Researcher: The target is eukaryotic translation initiation factor 3 subunit K from Danio rerio.

Target sequence: MATTFEQMRANVGKLLRGIDRYNPENLATLERYVDTQARENAYDLEANLAVLKLYQFNLAYFQTTVTAQILLKALTNLPHTDFTLCKCMIDQTHQEERPIRQILYLGNLLETCHFQSFWASLEENRDLIDGITGFEESVRKFICHVVGITYQNIEYRLLAEMLGDPLDTQVKVWMNKYGWTENEDGQIFIHNQEESVKPKNIVEKIDFESVSSIMATSQ

Starting minibinder: GEYEIEEALENVFEFVDNPEDYDKEEIQELIDFLREILGDYSENSQYILSYLDQIVEADEIDQNIVDKVGASLIRLIRELEQ

Predicted starting complex, target first:
Amino acid sequence: MATTFEQMRANVGKLLRGIDRYNPENLATLERYVDTQARENAYDLEANLAVLKLYQFNLAYFQTTVTAQILLKALTNLPHTDFTLCKCMIDQTHQEERPIRQILYLGNLLETCHFQSFWASLEENRDLIDGITGFEESVRKFICHVVGITYQNIEYRLLAEMLGDPLDTQVKVWMNKYGWTENEDGQIFIHNQEESVKPKNIVEKIDFESVSSIMATSQ
Amino acid sequence: GEYEIEEALENVFEFVDNPEDYDKEEIQELIDFLREILGDYSENSQYILSYLDQIVEADEIDQNIVDKVGASLIRLIRELEQ
């Protein structure tokens, strides 16, 4: 049986291909699709941008809850620049309101790699991610991506702090997933599959543009 | 007439749906047709014309302005349905 997301995706895709993408009467359908993405840990940036565009042109239809879901889902797709793109489509006055202001702060901490501060702030505001299935796992995946391109070796305790793992339930799972091995002195060897080849990395340390381009064409 | 209004709306819709299929001369022809049929009809018809003028004057088609044409088109259609 196809998931609810998969069942809705074709209809939403047709809706987005014509003039109906500008029709605010379709917001209810699109907003349910946003909620479905959050609950099923699915992601459709094109549809989410269409919702933000409709709010931009029809400000009376703005929905804070839906916008928060869109922003949080964009954070699950880091290092892609989706979050910045979504933020730019939100009216400045709504960016200053809670919970959107708080989500923008969390996003900034992730984008600037202030991971310890991110987890501390998230702990104070855990209700923000209610209903966003797999959010923390997606953030840890992004953190591991950053670790993989930054370090050759990292202290076990530092990695645990970056992953927000005070109970030591995550580090070994993620190490096994990426093939990182622990040395004798509590150092974790990071096998850098992408290598630090300067010509390949001259575009970015985190290749947001290439990944965003792939997402735009793959979806 | 009413038939010409429907044709004008459909032509705007086709442009919004496929902006890359139009050169500047074709967009100008669309503008001239729309101005004759809907030039002073409402604020939304005036917005459509203004945005299309901006598109013709630019070196490249700006999708943000095309989106504004689409939004104004929907509003105009709603006005005409009363």

Modeller: Every structure and every effect on binding here is a computational prediction, not a measurement.

Researcher: Does the binder's I74K mutant bind more tightly than the starting design?

Modeller: No, predicted binding is weaker. I74, on helix 4, rests against the target's I19, Y22 and N23. Lysine probably brings a charge into a largely nonpolar contact, though the mutant cannot be placed reliably.

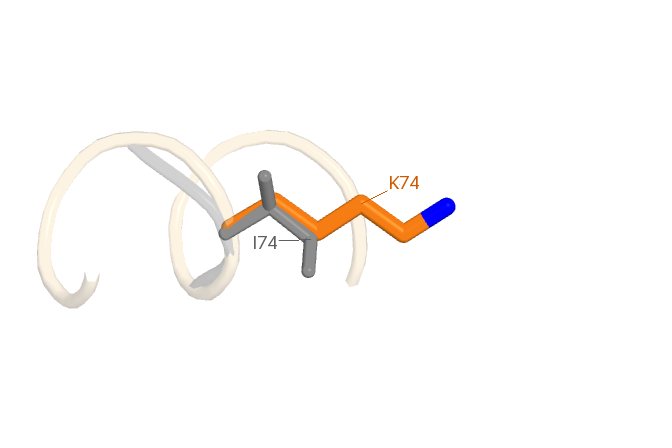
I74K, with the previous binder overlaid on the new pose; close-ups show old side chains in gray, new ones in orange and any target residues in blue. Dashes in these pictures mark polar contacts in a single prediction; the discussion ignores those that don't recur across predictions.

Researcher: True or false: R78K changes binding very little.

Modeller: False, narrowly: predicted binding improves slightly, making this the baseline. On helix 4, lysine keeps arginine's salt bridge to target E25 and trades packing against P24 and E25 for a hydrogen bond to N23. Binder F13 also gains contact with target G18.

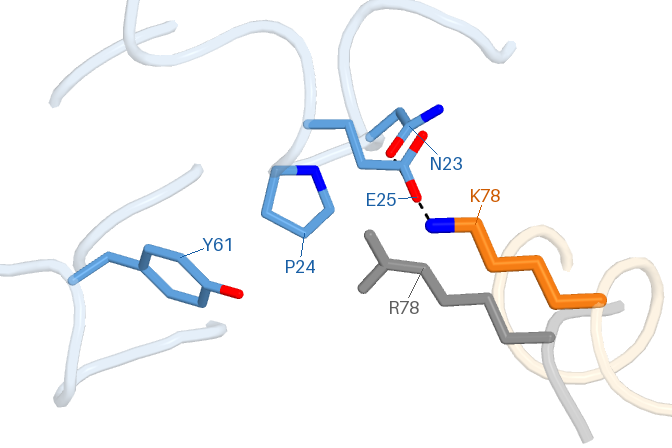
R78K beside target N23, P24, E25 and Y61.

Researcher: Does G70L tend to improve or spoil binding?

Modeller: It is predicted to spoil it badly. G70, on helix 4, only grazes target I19 and Y22, and leucine leaves no dependable pose. Glycine's lack of a side chain may be what lets the helix sit close.

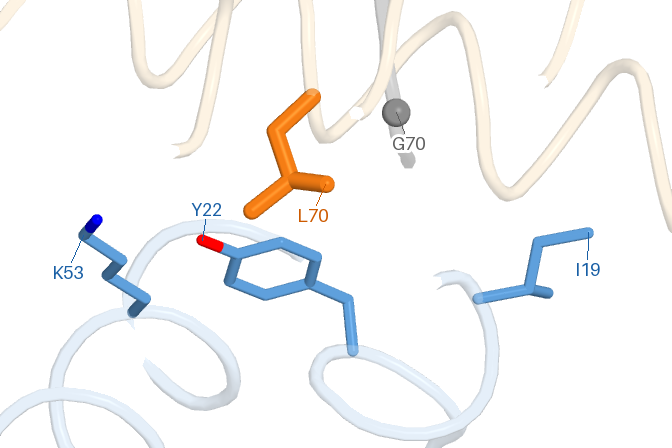
G70L with target I19, Y22 and K53.

Researcher: Tell me what D17S with D67I does to affinity.

Modeller: It lowers predicted affinity sharply. D17 on helix 1 forms a salt bridge with target R21. D67 on helix 4 forms one with target K53, hydrogen-bonds to Y22 and lies against F57. Losing these carboxylates plausibly explains the uncertain docking, but their effects cannot be separated.

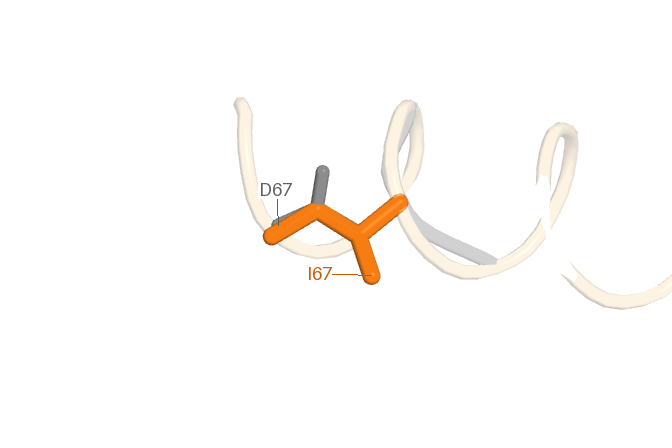
D67I, with the previous binder overlaid on the new pose.

Researcher: Does the V16Y, K78N mutant bind more tightly than the baseline?

Modeller: No, modelled binding is far weaker, with no trustworthy pose. V16 on helix 1 sits against target Y22, where tyrosine may be too bulky. Asparagine at 78 lacks the charge that pairs with target E25. Either could be responsible.

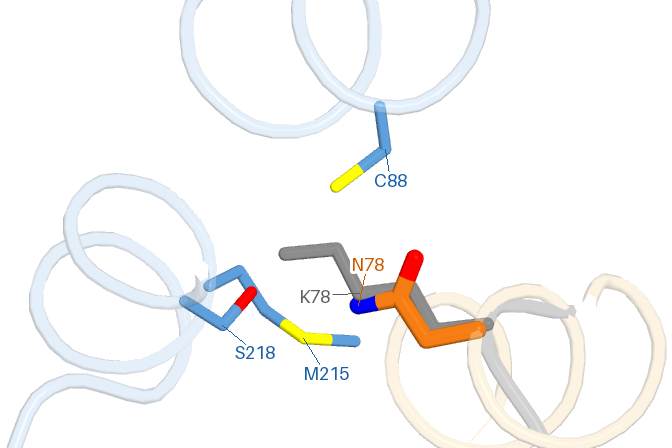
K78N with target C88, M215 and S218, the previous binder overlaid on the new pose.

Researcher: True or false: N64E with R75N changes binding very little.

Modeller: False; predicted binding deteriorates greatly, and the placement becomes unclear. On helix 4, N64 skims target K53 and F57, while R75 hydrogen-bonds to the F57 backbone. Asparagine may be too short for that bond, though the new glutamate could also matter.

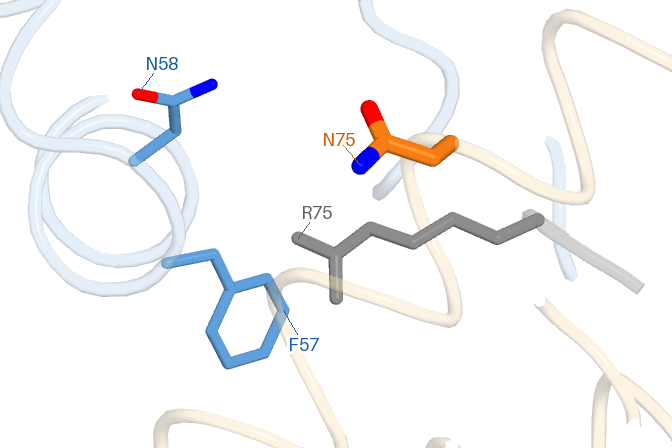
R75N near target F57 and N58.

Researcher: Do E26D and A71V together help or harm binding?

Modeller: They help in the prediction, and both enter the baseline. Position 26, on helix 2, makes no lasting target contact either way. Position 71, on helix 4, meets target F57 before and after, and valine may cover that ring better, though this pair does not isolate it.

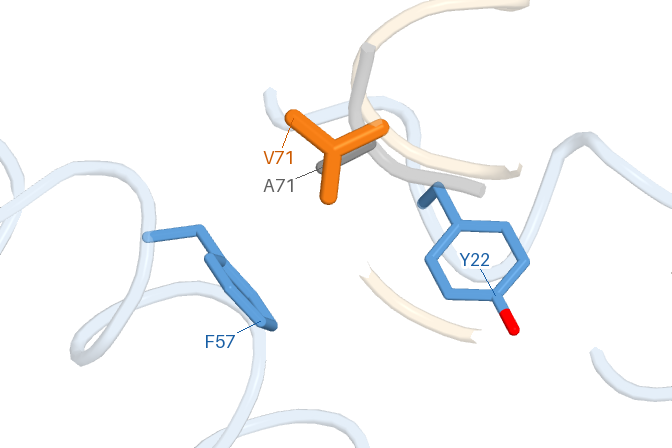
A71V with target Y22 and F57.

Researcher: What does D67Y with K68L do to affinity?

Modeller: Computed affinity falls steeply, with no reliable pose. Tyrosine removes the charge paired with target K53 and may crowd Y22. Leucine replaces the neighbouring helix 4 lysine that leans on target F57. The blame cannot be divided.

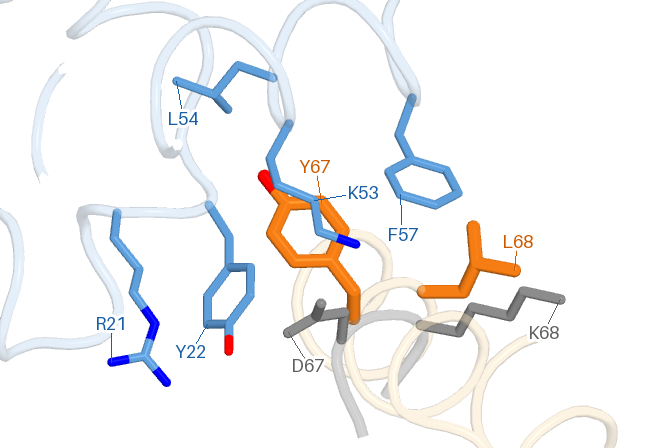
D67Y and K68L among target R21, Y22, K53, L54 and F57.

Researcher: Does Q63I bind more tightly than the baseline?

Modeller: No, predicted binding is essentially unchanged, so Q63 stays. This helix 4 glutamine just brushes target Y22, and isoleucine makes no steady contact, suggesting a peripheral position. Binder R75 shifts its hydrogen bond from target F57 to N58.

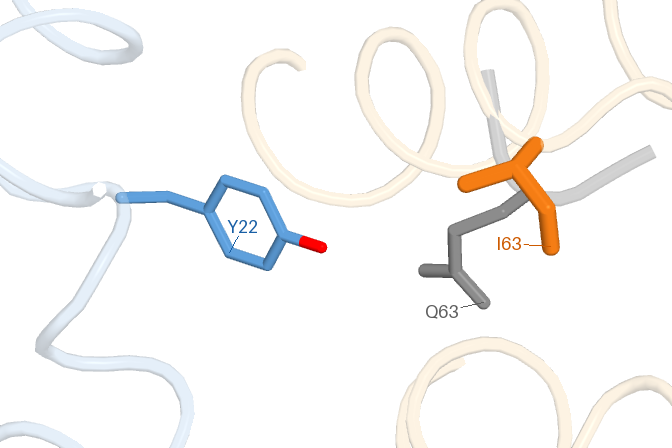
Q63I near target Y22.

Researcher: True or false: E4D with D17E makes little difference.

Modeller: False; modelled binding deteriorates. Both lie on helix 1, where position 4 has no stable target contact. The longer glutamate at 17 gives up the salt bridge to target R21, instead touching G18 and bonding to its backbone. Reach may matter as well as charge.

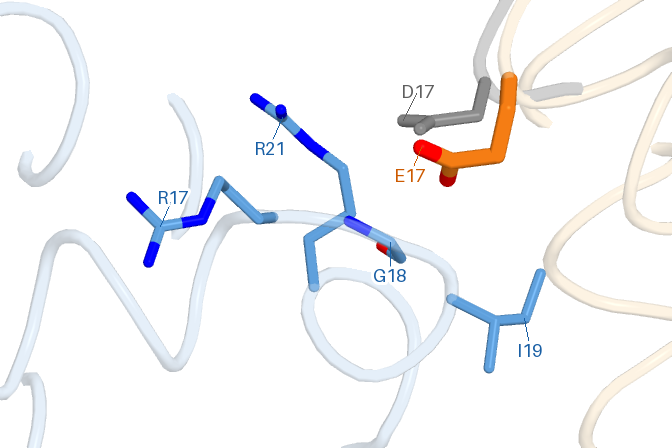
D17E beside target R17, G18, I19 and R21.

Researcher: Does D17E with D67K improve or spoil binding?

Modeller: It spoils predicted binding severely, leaving the pose unresolved. The original aspartates pair with target R21 and K53. The drop exceeds that of the previous D17E mutant, plausibly because lysine at 67 would repel target K53.

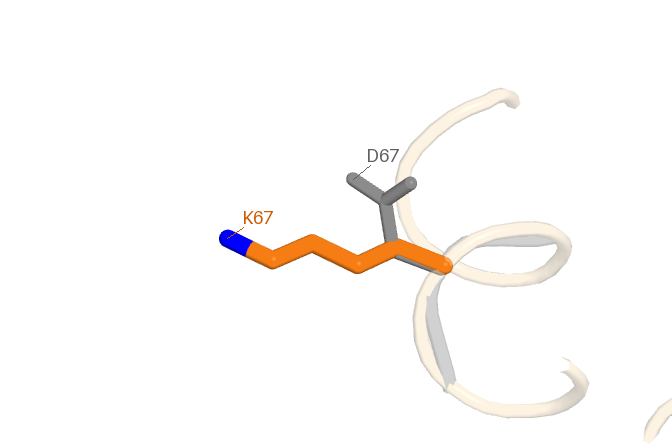
D67K, with the previous binder overlaid on the new pose.

Researcher: Tell me what F13A with D26E does to affinity.

Modeller: It raises predicted affinity greatly, and this becomes the baseline. F13 on helix 1 lies against target G18 and I19, whereas alanine scarcely reaches I19, and binder D17 now settles against G18. D26E restores the starting glutamate, still without steady contact. Removing the ring may let helix 1 fit better, but neither mutation is isolated.

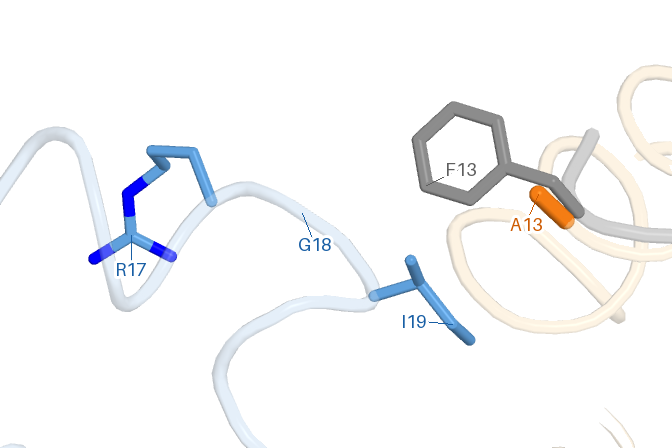
F13A with target R17, G18 and I19.

Researcher: Does I74V bind more tightly?

Modeller: No, expected binding is about the same, and I74 stays. Valine keeps the contacts with target I19, Y22 and N23, so a slightly smaller branched hydrophobe seems sufficient.

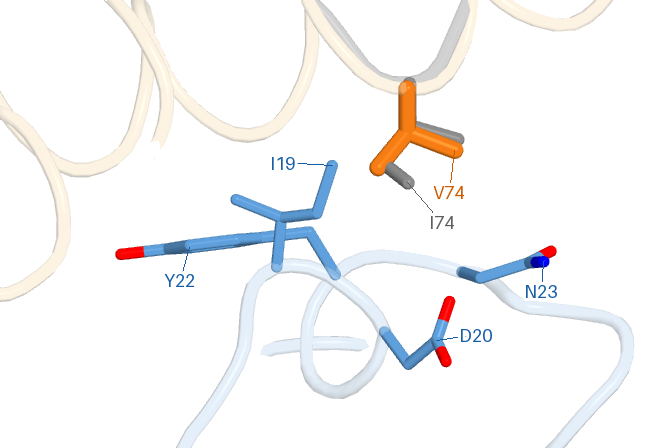
I74V beside target I19, D20, Y22 and N23.

Researcher: True or false: Q63V with V66F changes binding very little.

Modeller: True, as predicted, so neither is kept. Both original helix 4 residues graze target Y22. In the mutant, F66 meets S218 and Q219 at the target's C-terminus, with V63 skimming A216 and Q219. Binder V16 loses its backbone hydrogen bond to target R21, so gains and losses may cancel.

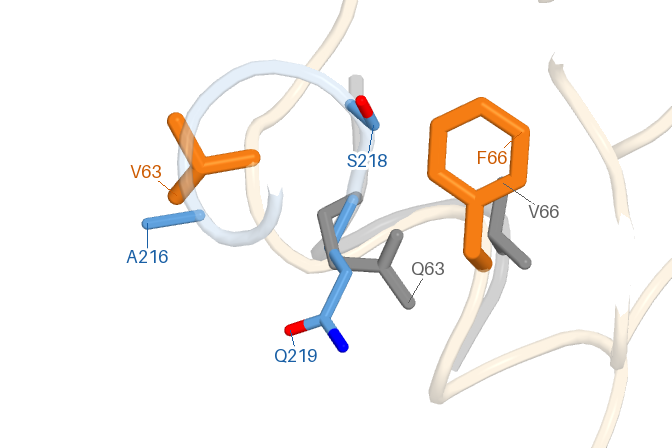
V66F and Q63V with target A216, S218 and Q219, the previous binder overlaid on the new pose.

Researcher: Does D17H tend to help or harm binding?

Modeller: It harms predicted binding greatly. Histidine still touches target G18 and bonds to the backbone of target R17 and I19, but the R21 salt bridge goes, as does binder V16's backbone bond to R21. The new hydrogen bonds apparently cannot compensate.

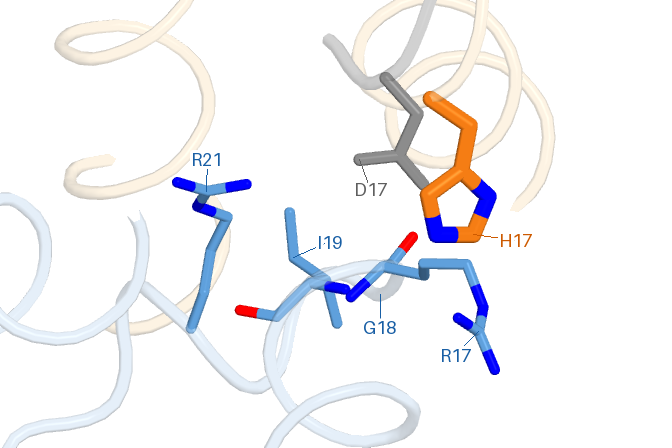
D17H with target R17, G18, I19 and R21.

Researcher: What do E57A and N64Y do to affinity?

Modeller: They leave computed affinity about level, and the baseline stands. Position 57 on helix 3 has no persistent target contact. Tyrosine at 64 adds packing against target F57, while binder D17 loses touch with target G18, for no evident net benefit.

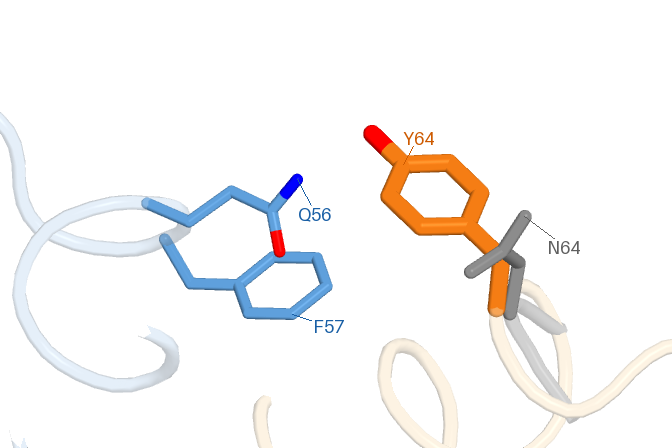
N64Y near target Q56 and F57.

Researcher: Does the D17L, V71W mutant bind more tightly?

Modeller: No, modelled binding is weaker. Leucine retains contact with target G18 but cannot form the R21 salt bridge. Tryptophan still meets target F57, but binder D67 and K68 lose that ring, perhaps through crowding. Either mutation could contribute.

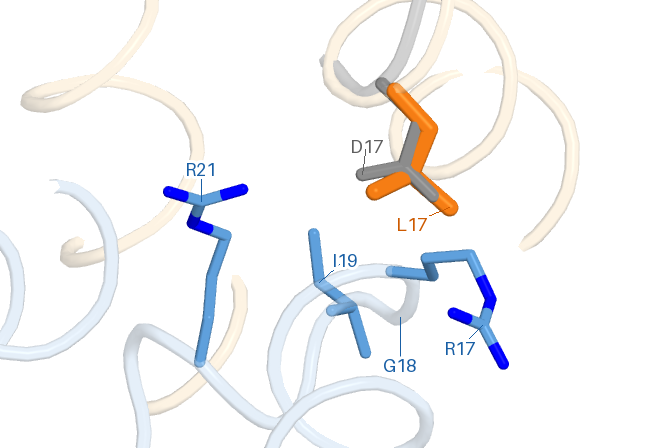
D17L beside target R17, G18, I19 and R21.

Researcher: True or false: I5V with V71A changes binding very little.

Modeller: False; predicted binding deteriorates. Position 5 on helix 1 makes no steady target contact. Alanine at 71 still touches target F57, but offers less surface, and binder V16 loses its backbone bond to target R21. Alongside the earlier A71V result, this points toward valine, though both comparisons include another mutation.

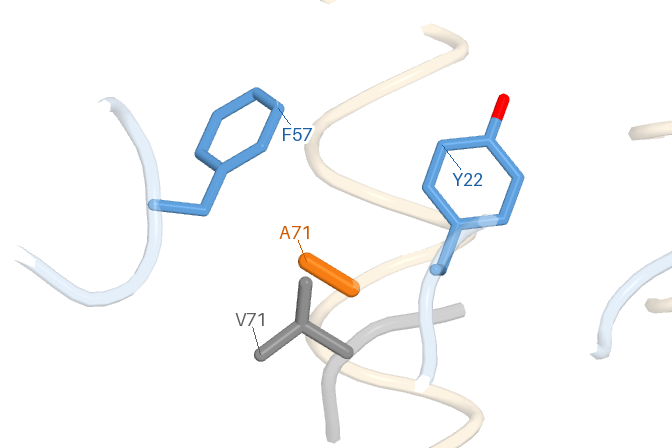
V71A with target Y22 and F57.

Researcher: Which design ranks best overall?

Modeller: The one carrying F13A, A71V and R78K, which is predicted to bind far better than the start and has a confidently modelled interface.

Its sequence: GEYEIEEALENVAEFVDNPEDYDKEEIQELIDFLREILGDYSENSQYILSYLDQIVEADEIDQNIVDKVGVSLIRLIKELEQ

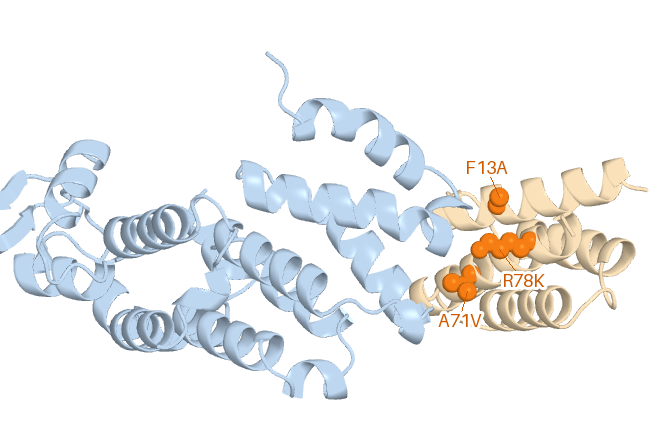
The final complex, with the target pale blue, the binder pale orange and side chains that differ from the start as orange spheres.

Researcher: What does this target want from a binder?

Modeller: The predictions favor compact hydrophobic residues against target I19, Y22 and F57: binder V16, V71, L73, and isoleucine or valine at 74. Around these, they favor aspartate at 17 for target R21, aspartate at 67 for target K53 and Y22, and lysine at 78, slightly ahead of arginine, for target E25 and N23. Binder K68 and R75 complete the contacts with target F57.

They also favor staying small, with glycine at 70 and probably alanine at 13, while extra contacts from 63, 64 or 66 bring no clear gain. They argue against a charge at 74, bulk at 70 and replacing D17. From paired mutations only, they also discourage replacing D67, putting large aromatics at 16 or 71, and removing the positive charge at 75 or 78.